# Shaping a nanobody against a bacterial STAS domain protein

Our target is a STAS domain-containing protein from Bacteroidota, possibly just one domain of it. The site is a helical stretch near its C-terminus, where acidic and hydrophobic side chains sit side by side.

Target sequence: MNFKIDTKEKFKVITPFAGVNAAIMTAELEAFLISNMQQPPPHVVLNLKEINNLPVQDAGKIAEIQQQYYAHGHSFVICEMNEQVKSVFNNLPLEEPLNMTPTESEAWDMIQMEEIERDLMDGFDEQENQ

Starting nanobody: QVQLVESGGGLVQVGGSLRLSCVVSGSLSFDYITGWYRQAPGKRREMVADIFRLDKTRYAGSVKGRFTISRDNAKKTSYLQMNNVKPEDTGVYYCRLIYLNEYWGQGTQVTVSS

Predicted structure:
Amino acid sequence: MNFKIDTKEKFKVITPFAGVNAAIMTAELEAFLISNMQQPPPHVVLNLKEINNLPVQDAGKIAEIQQQYYAHGHSFVICEMNEQVKSVFNNLPLEEPLNMTPTESEAWDMIQMEEIERDLMDGFDEQENQ
Amino acid sequence: QVQLVESGGGLVQVGGSLRLSCVVSGSLSFDYITGWYRQAPGKRREMVADIFRLDKTRYAGSVKGRFTISRDNAKKTSYLQMNNVKPEDTGVYYCRLIYLNEYWGQGTQVTVSS
């Protein structure tokens, strides 16, 4: 297992590290992230503090998984990237910007804000029908 | 510390226009939710308009089509454009910001004269 799981009250912090052959998005990590969308708390902070060099293929897989999380109404925030890792993400040909923060603390706060926003939007839809 | 500075309130004739501004200052690491509430004498404070982090907006039914909320992220400023104002729009208008916690401005008076 090339990642650490830290389960908080409202989200999980996933800290991957380079496995054998420098793979970051291993089959095990990918399977975990997909199955996690069905397991409370489903929101994820992906902390990349242990990653010195992120392969482009792995960055692409992370971007796809983030998109899947938001499509299911779940948060997925990437944080703690060094400059080289940030550059890899910024050069991806994506339709929408990635959801990223400099620090893990900011990622926690962003998830909290996204939950507040979801709650407000749900309440508004109900009131609008009256 | 987050701080809100409101401006643009005043006297406006029925059918006229007025633009309220709310400047946000302080240390903000990401976008916020902002909006406008109002309170007329003898009435409860009511939502007028909100703008969410992805620029999705919502409006009270009483102002739909007449008021527009917008935001300039570079200036950290939100706006409430009030068009075709009515006497029932008279009240104190409060800027509200949600950035983990809820923050309020001190309010600005809008008075619609016939």

Both the structures and the binding outcomes come from computer models, with nothing measured. Residues are numbered sequentially along each chain, without antibody conventions.

At the outset, the binder's F30 and I33 in CDR1, and I98 and L100 in CDR3, gather around target M113. In CDR2, F52 rests against target E117, L120 and M121, while R53 forms salt bridges with target E114 and E117. Each variant is made from the running best, initially this design.

## S29N and F52W

We begin with S29N in CDR1 and F52W in CDR2, and computed binding goes down sharply. Binder S29 only grazes target E106, whereas F52 sits within the interface. Tryptophan may be too bulky there, but the variant cannot be placed reliably on the target, and neither replacement is isolated. We keep the starting design.

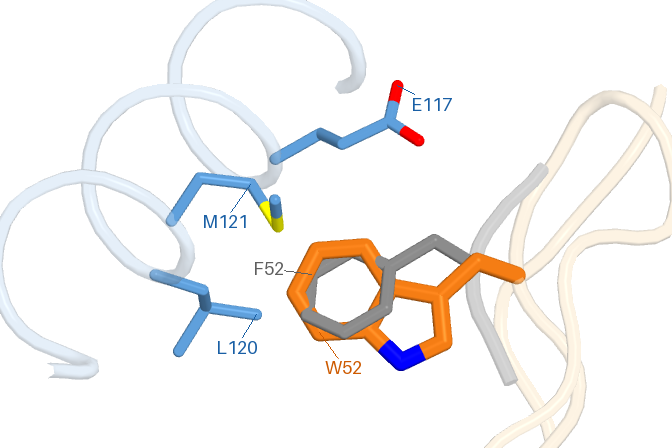
F52W, with the old side chain gray, the new one orange, and target E117, L120 and M121 blue. Throughout, dashed lines are the polar contacts of just the one model drawn; a bond that most other predictions lack is treated as absent in the text.

## Y59W and L100I

With Y59W in CDR2 and L100I in CDR3, predicted binding is essentially unchanged. Tryptophan leans on target E128, which tyrosine only brushes. Isoleucine keeps leucine's contacts with target D109 and M113 but loses Q112. The effects may be small or may cancel, and neither replacement is kept.

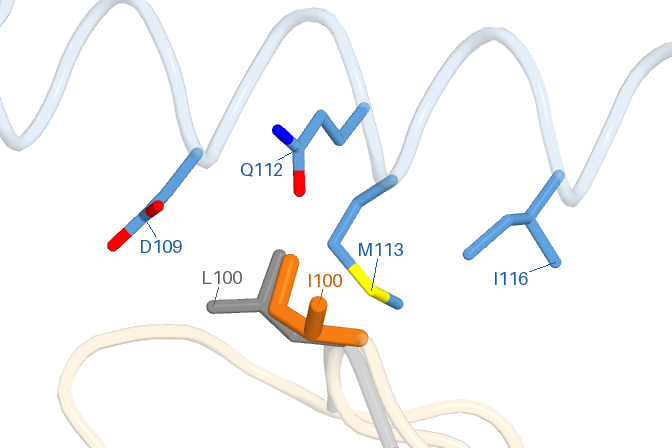
L100I beside target D109, Q112, M113 and I116.

## S29P and L54R

Pair S29P in CDR1 with L54R in CDR2, and computed binding goes up. Proline gives up serine's faint touch on target E106. Arginine hydrogen-bonds to target N99, where leucine has no lasting partner. Meanwhile, binder Y99 takes over from F30 against target M113. Proline might stiffen the loop, and a positive charge might suit this acidic target, but we cannot divide the credit. Both enter the running best.

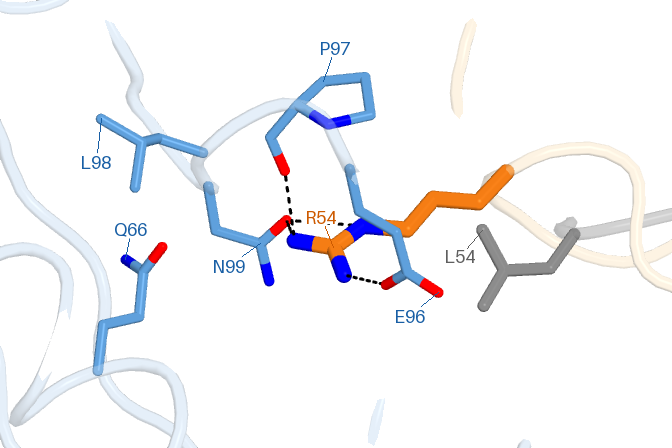
L54R near target Q66, E96, P97, L98 and N99.

## N101E

Predicted binding is improved by N101E in CDR3. Neither asparagine nor glutamate holds a steady contact with the target, so the contacts leave this gain unexplained. We carry E101 forward.

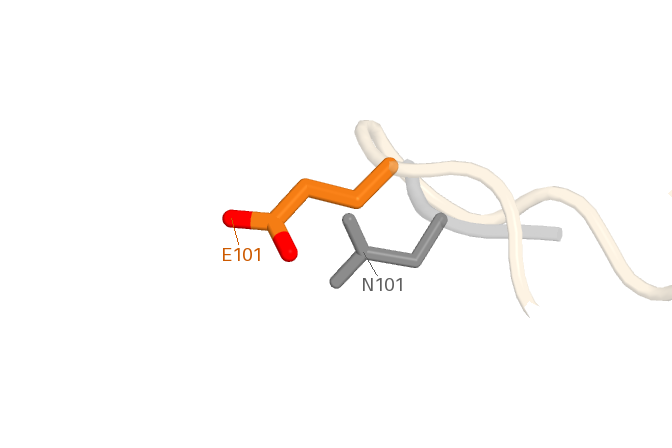
N101E, with no target residue close enough to draw.

## Y59I

Y59I in CDR2 leaves computed binding about level. Both side chains merely skim target F124. Elsewhere, binder R53 shifts its packing from target M113 and E117 to E114 and loses its E117 salt bridge, while binder R58 gains packing against target L120. This reshuffle brings no clear benefit, so Y59 stays.

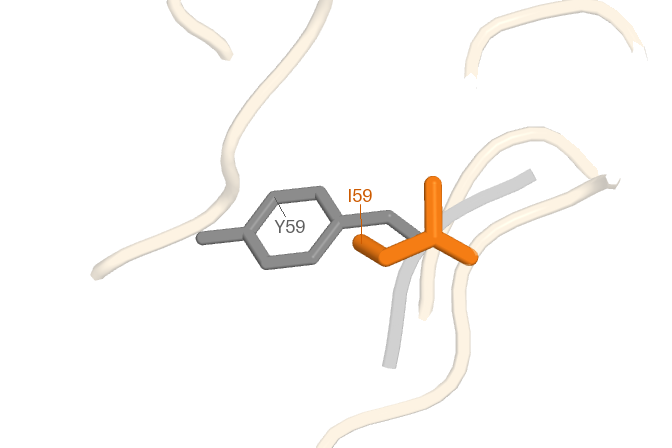
Y59I, with no target residue within drawing range.

## Y59R

When we try Y59R, predicted binding is again much the same. Arginine, like tyrosine, hardly reaches target F124, and it finds no acidic partner. The position seems peripheral, and the running best stands.

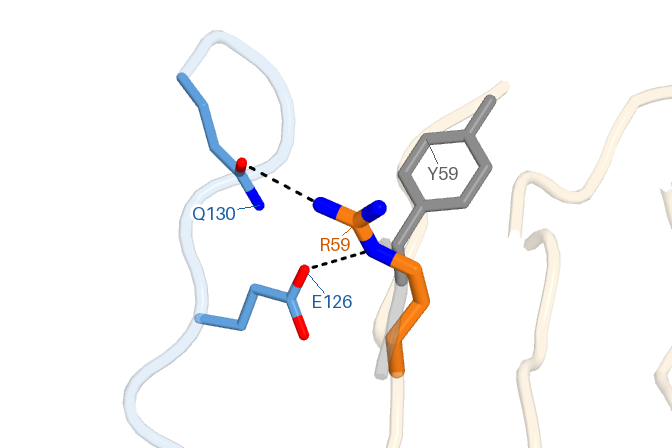
Y59R with target E126 and Q130.

## R54K

With R54K in CDR2, computed binding holds roughly steady. Lysine keeps the charge but loses the hydrogen bond to target N99, suggesting that this bond is not what drives the earlier gain. We retain R54.

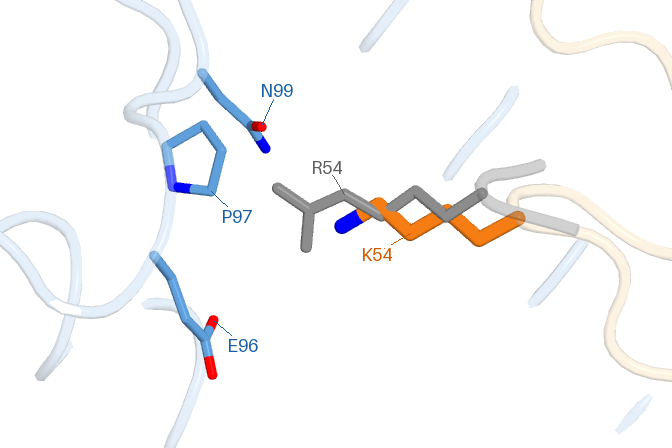
R54K near target E96, P97 and N99.

## P29S and T34V

Two CDR1 replacements, P29S and T34V, come next, and predicted binding is reduced. Unlike proline, serine touches and hydrogen-bonds to target E106, while binder position 34 has no steady contact either way. Binder F30 gains target D109, M110 and M113, but binder M47 lets go of target F124, and binder Y99 of target M113.

Added contacts, then, need not mean a better design. Either replacement could be changing how the binder sits, and we drop both.

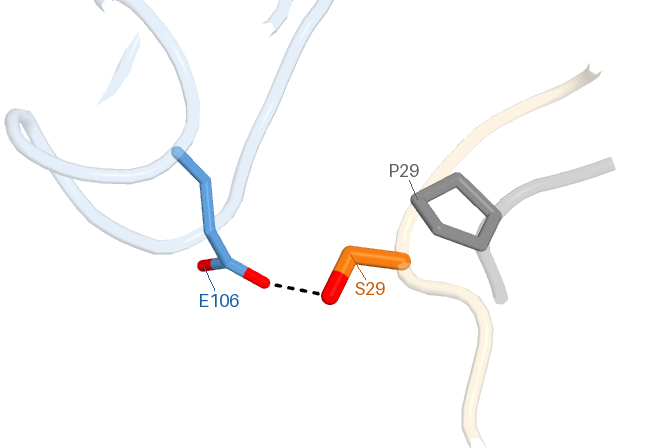
P29S beside target E106, with the old binder laid onto the new pose.

## R54K and R58H

Combining R54K and R58H in CDR2 leaves predicted binding practically unchanged. Lysine only brushes target N99. Histidine loses arginine's hydrogen bond to the backbone of target L120, but keeps F124 and adds M121, and binder F52 now reaches target F124 too. Extra packing may offset the lost bonds. Neither replacement is adopted.

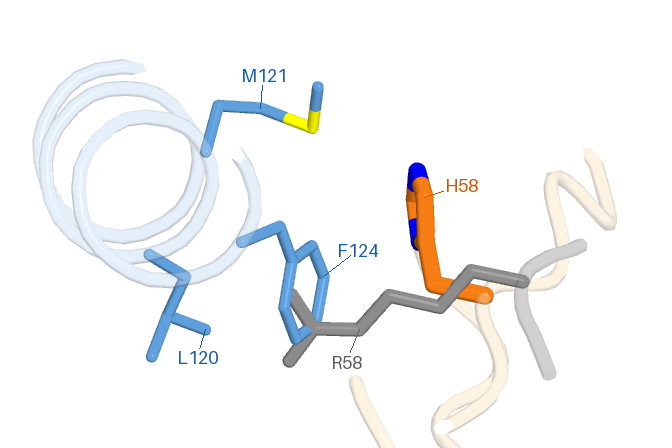
R58H with target L120, M121 and F124.

## R53H and L100H

Computed binding goes down with R53H in CDR2 and L100H in CDR3. Binder H53 hydrogen-bonds to target N99 and E114 and keeps a backbone hydrogen bond with E117, but both of arginine's salt bridges disappear. Binder H100 trades packing against target D109 for a hydrogen bond.

Nearby, binder R54 gains a salt bridge to target E96, and binder I98 loses target I116. Lost charge pairing or poorer hydrophobic packing could each be responsible, and we discard the pair.

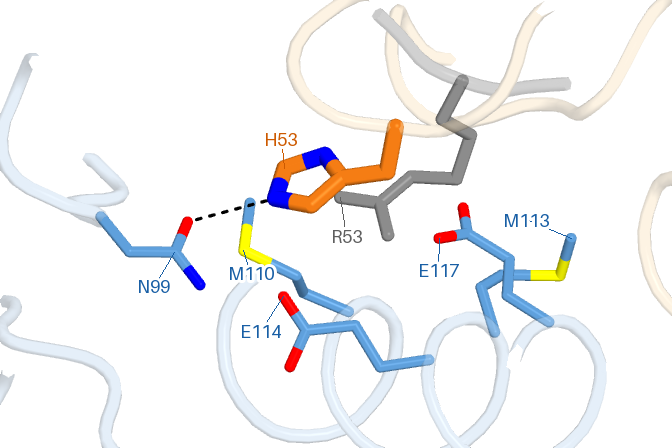
R53H among target N99, M110, M113, E114 and E117.

## L100Y

With L100Y alone in CDR3, predicted binding is greatly reduced. Tyrosine still meets target D109, Q112 and M113, and even adds a hydrogen bond to D109. Binder R53 loses its salt bridge to target E117, but that also happens with Y59I at no clear cost. The contacts hardly explain so large a fall, though the ring may fit poorly against the helix. Leucine stays.

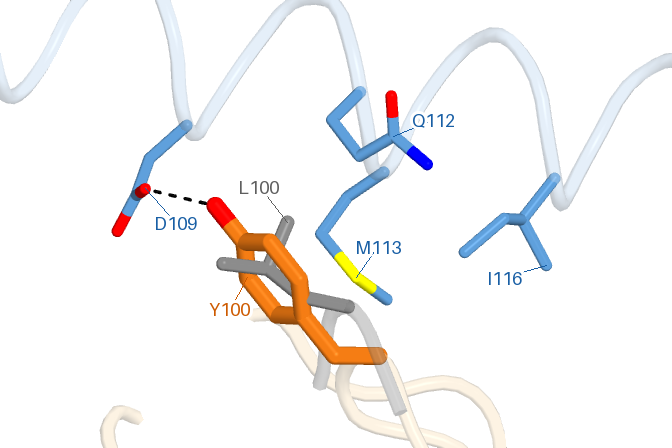
L100Y against target D109, Q112, M113 and I116.

## F52R

Make the replacement F52R in CDR2, and computed binding goes down. Phenylalanine covers target E117, L120 and M121, whereas arginine keeps only M121, and binder R53 slips off target M113. A flexible, charged chain is probably a poor cover for this largely hydrophobic patch, so we keep F52.

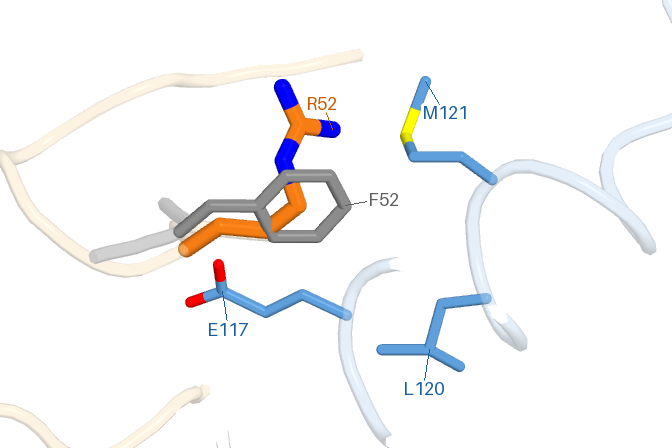
F52R beside target E117, L120 and M121.

## L28F and D31F

With L28F and D31F in CDR1, predicted binding is improved. Binder position 28 has no stable target contact before or after. At position 31, aspartate scarcely reaches target M113, but phenylalanine lies across M110, M113 and E114, although binder R53 loses its contact with target M113.

Removing a negative charge near acidic residues and laying a ring over methionines makes chemical sense. D31F is thus a plausible cause, but it is never tested alone. Both replacements join the running best.

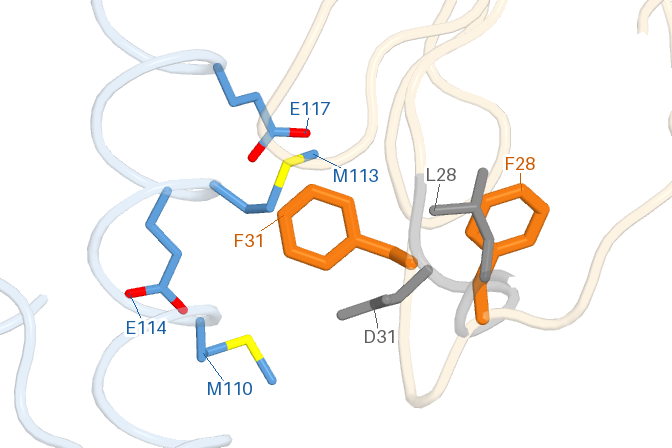
D31F and L28F with target M110, M113, E114 and E117.

## I98G

Computed binding goes down steeply with I98G in CDR3. Isoleucine nestles against target I116, while the glycine variant yields no trustworthy arrangement of the complex. Glycine presumably removes hydrophobic support and may also loosen the loop. I98 remains.

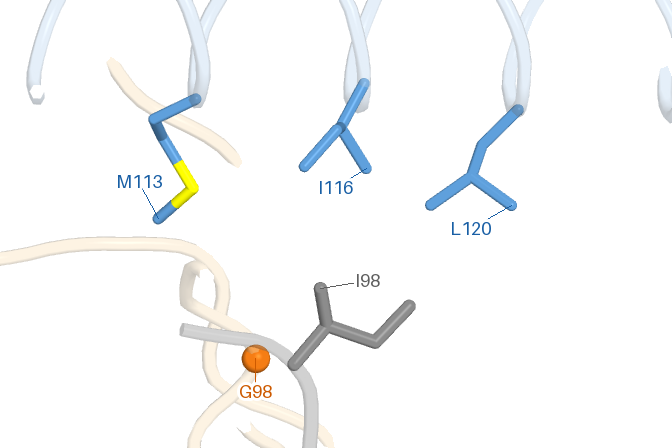
I98G near target M113, I116 and L120.

## R58K

After R58K in CDR2, predicted binding is about the same. Lysine preserves both the hydrogen bond to the backbone of target L120 and the packing against F124, so it appears to do arginine's job. Binder R54 adds a salt bridge to target E96 without evident benefit. We stay with R58.

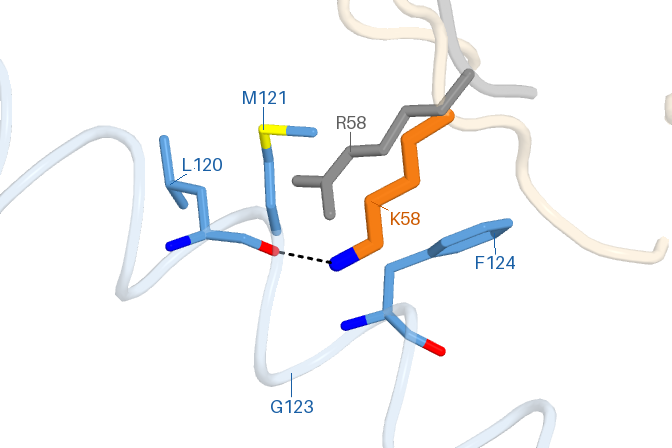
R58K with target L120, M121, G123 and F124.

## F52R alongside F28 and F31

We return to F52R, now with the new CDR1 phenylalanines in place, and predicted binding is reduced. This time arginine forms a salt bridge with target E117, but it abandons L120 and M121, and binder K56 loses target M121 as well. Binder F31, R53 and R54 pick up contacts elsewhere, apparently too little to replace the hydrophobic packing. F52 stays.

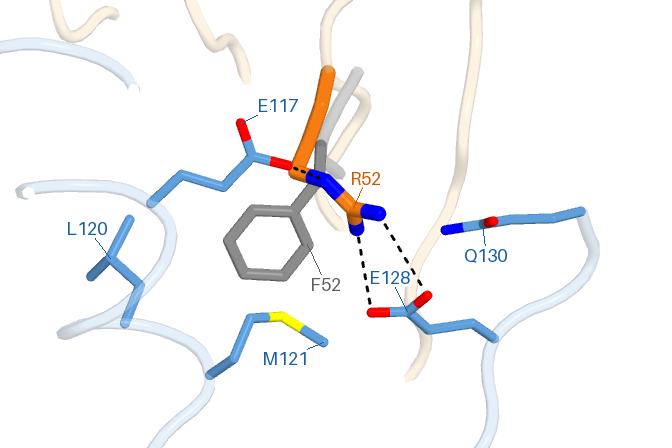
F52R with target E117, L120, M121, E128 and Q130.

## S29P, L54R, N101E, L28F and D31F together

The overall best design carries these five replacements. Its predicted binding is greatly improved over the start, and its interface is modelled with moderate confidence.

Final sequence: QVQLVESGGGLVQVGGSLRLSCVVSGSFPFFYITGWYRQAPGKRREMVADIFRRDKTRYAGSVKGRFTISRDNAKKTSYLQMNNVKPEDTGVYYCRLIYLEEYWGQGTQVTVSS

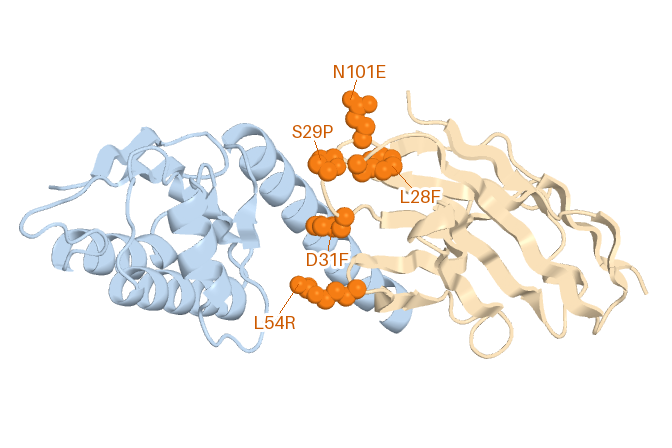
The whole final complex, with the target pale blue, the binder pale orange, and side chains that differ from the start as orange spheres.

So what does this target want? The predictions favor hydrophobic cover along its helical site. On the binder, that means phenylalanine at 52 over target L120 and M121, isoleucine at 98 against target I116, and leucine, or perhaps isoleucine, at 100 beside target M113. Binder F30, F31, I33 and Y99 complete the cluster around that methionine.

They also favor positive side chains alongside this core, with binder R53 paired to target E114 and E117. Arginine and lysine serve about equally at binder positions 54 and 58, and position 59 is tolerant. Binder E101 helps without steady contact, while P29 and F28 are supported only as members of pairs.

The predictions argue against arginine at binder position 52, glycine at 98 and tyrosine at 100. Less certainly, since they come in pairs, they disfavor S29N with F52W, P29S with T34V, and R53H with L100H. Above all, they discourage trading well-fitted hydrophobic packing for an extra hydrogen bond or salt bridge.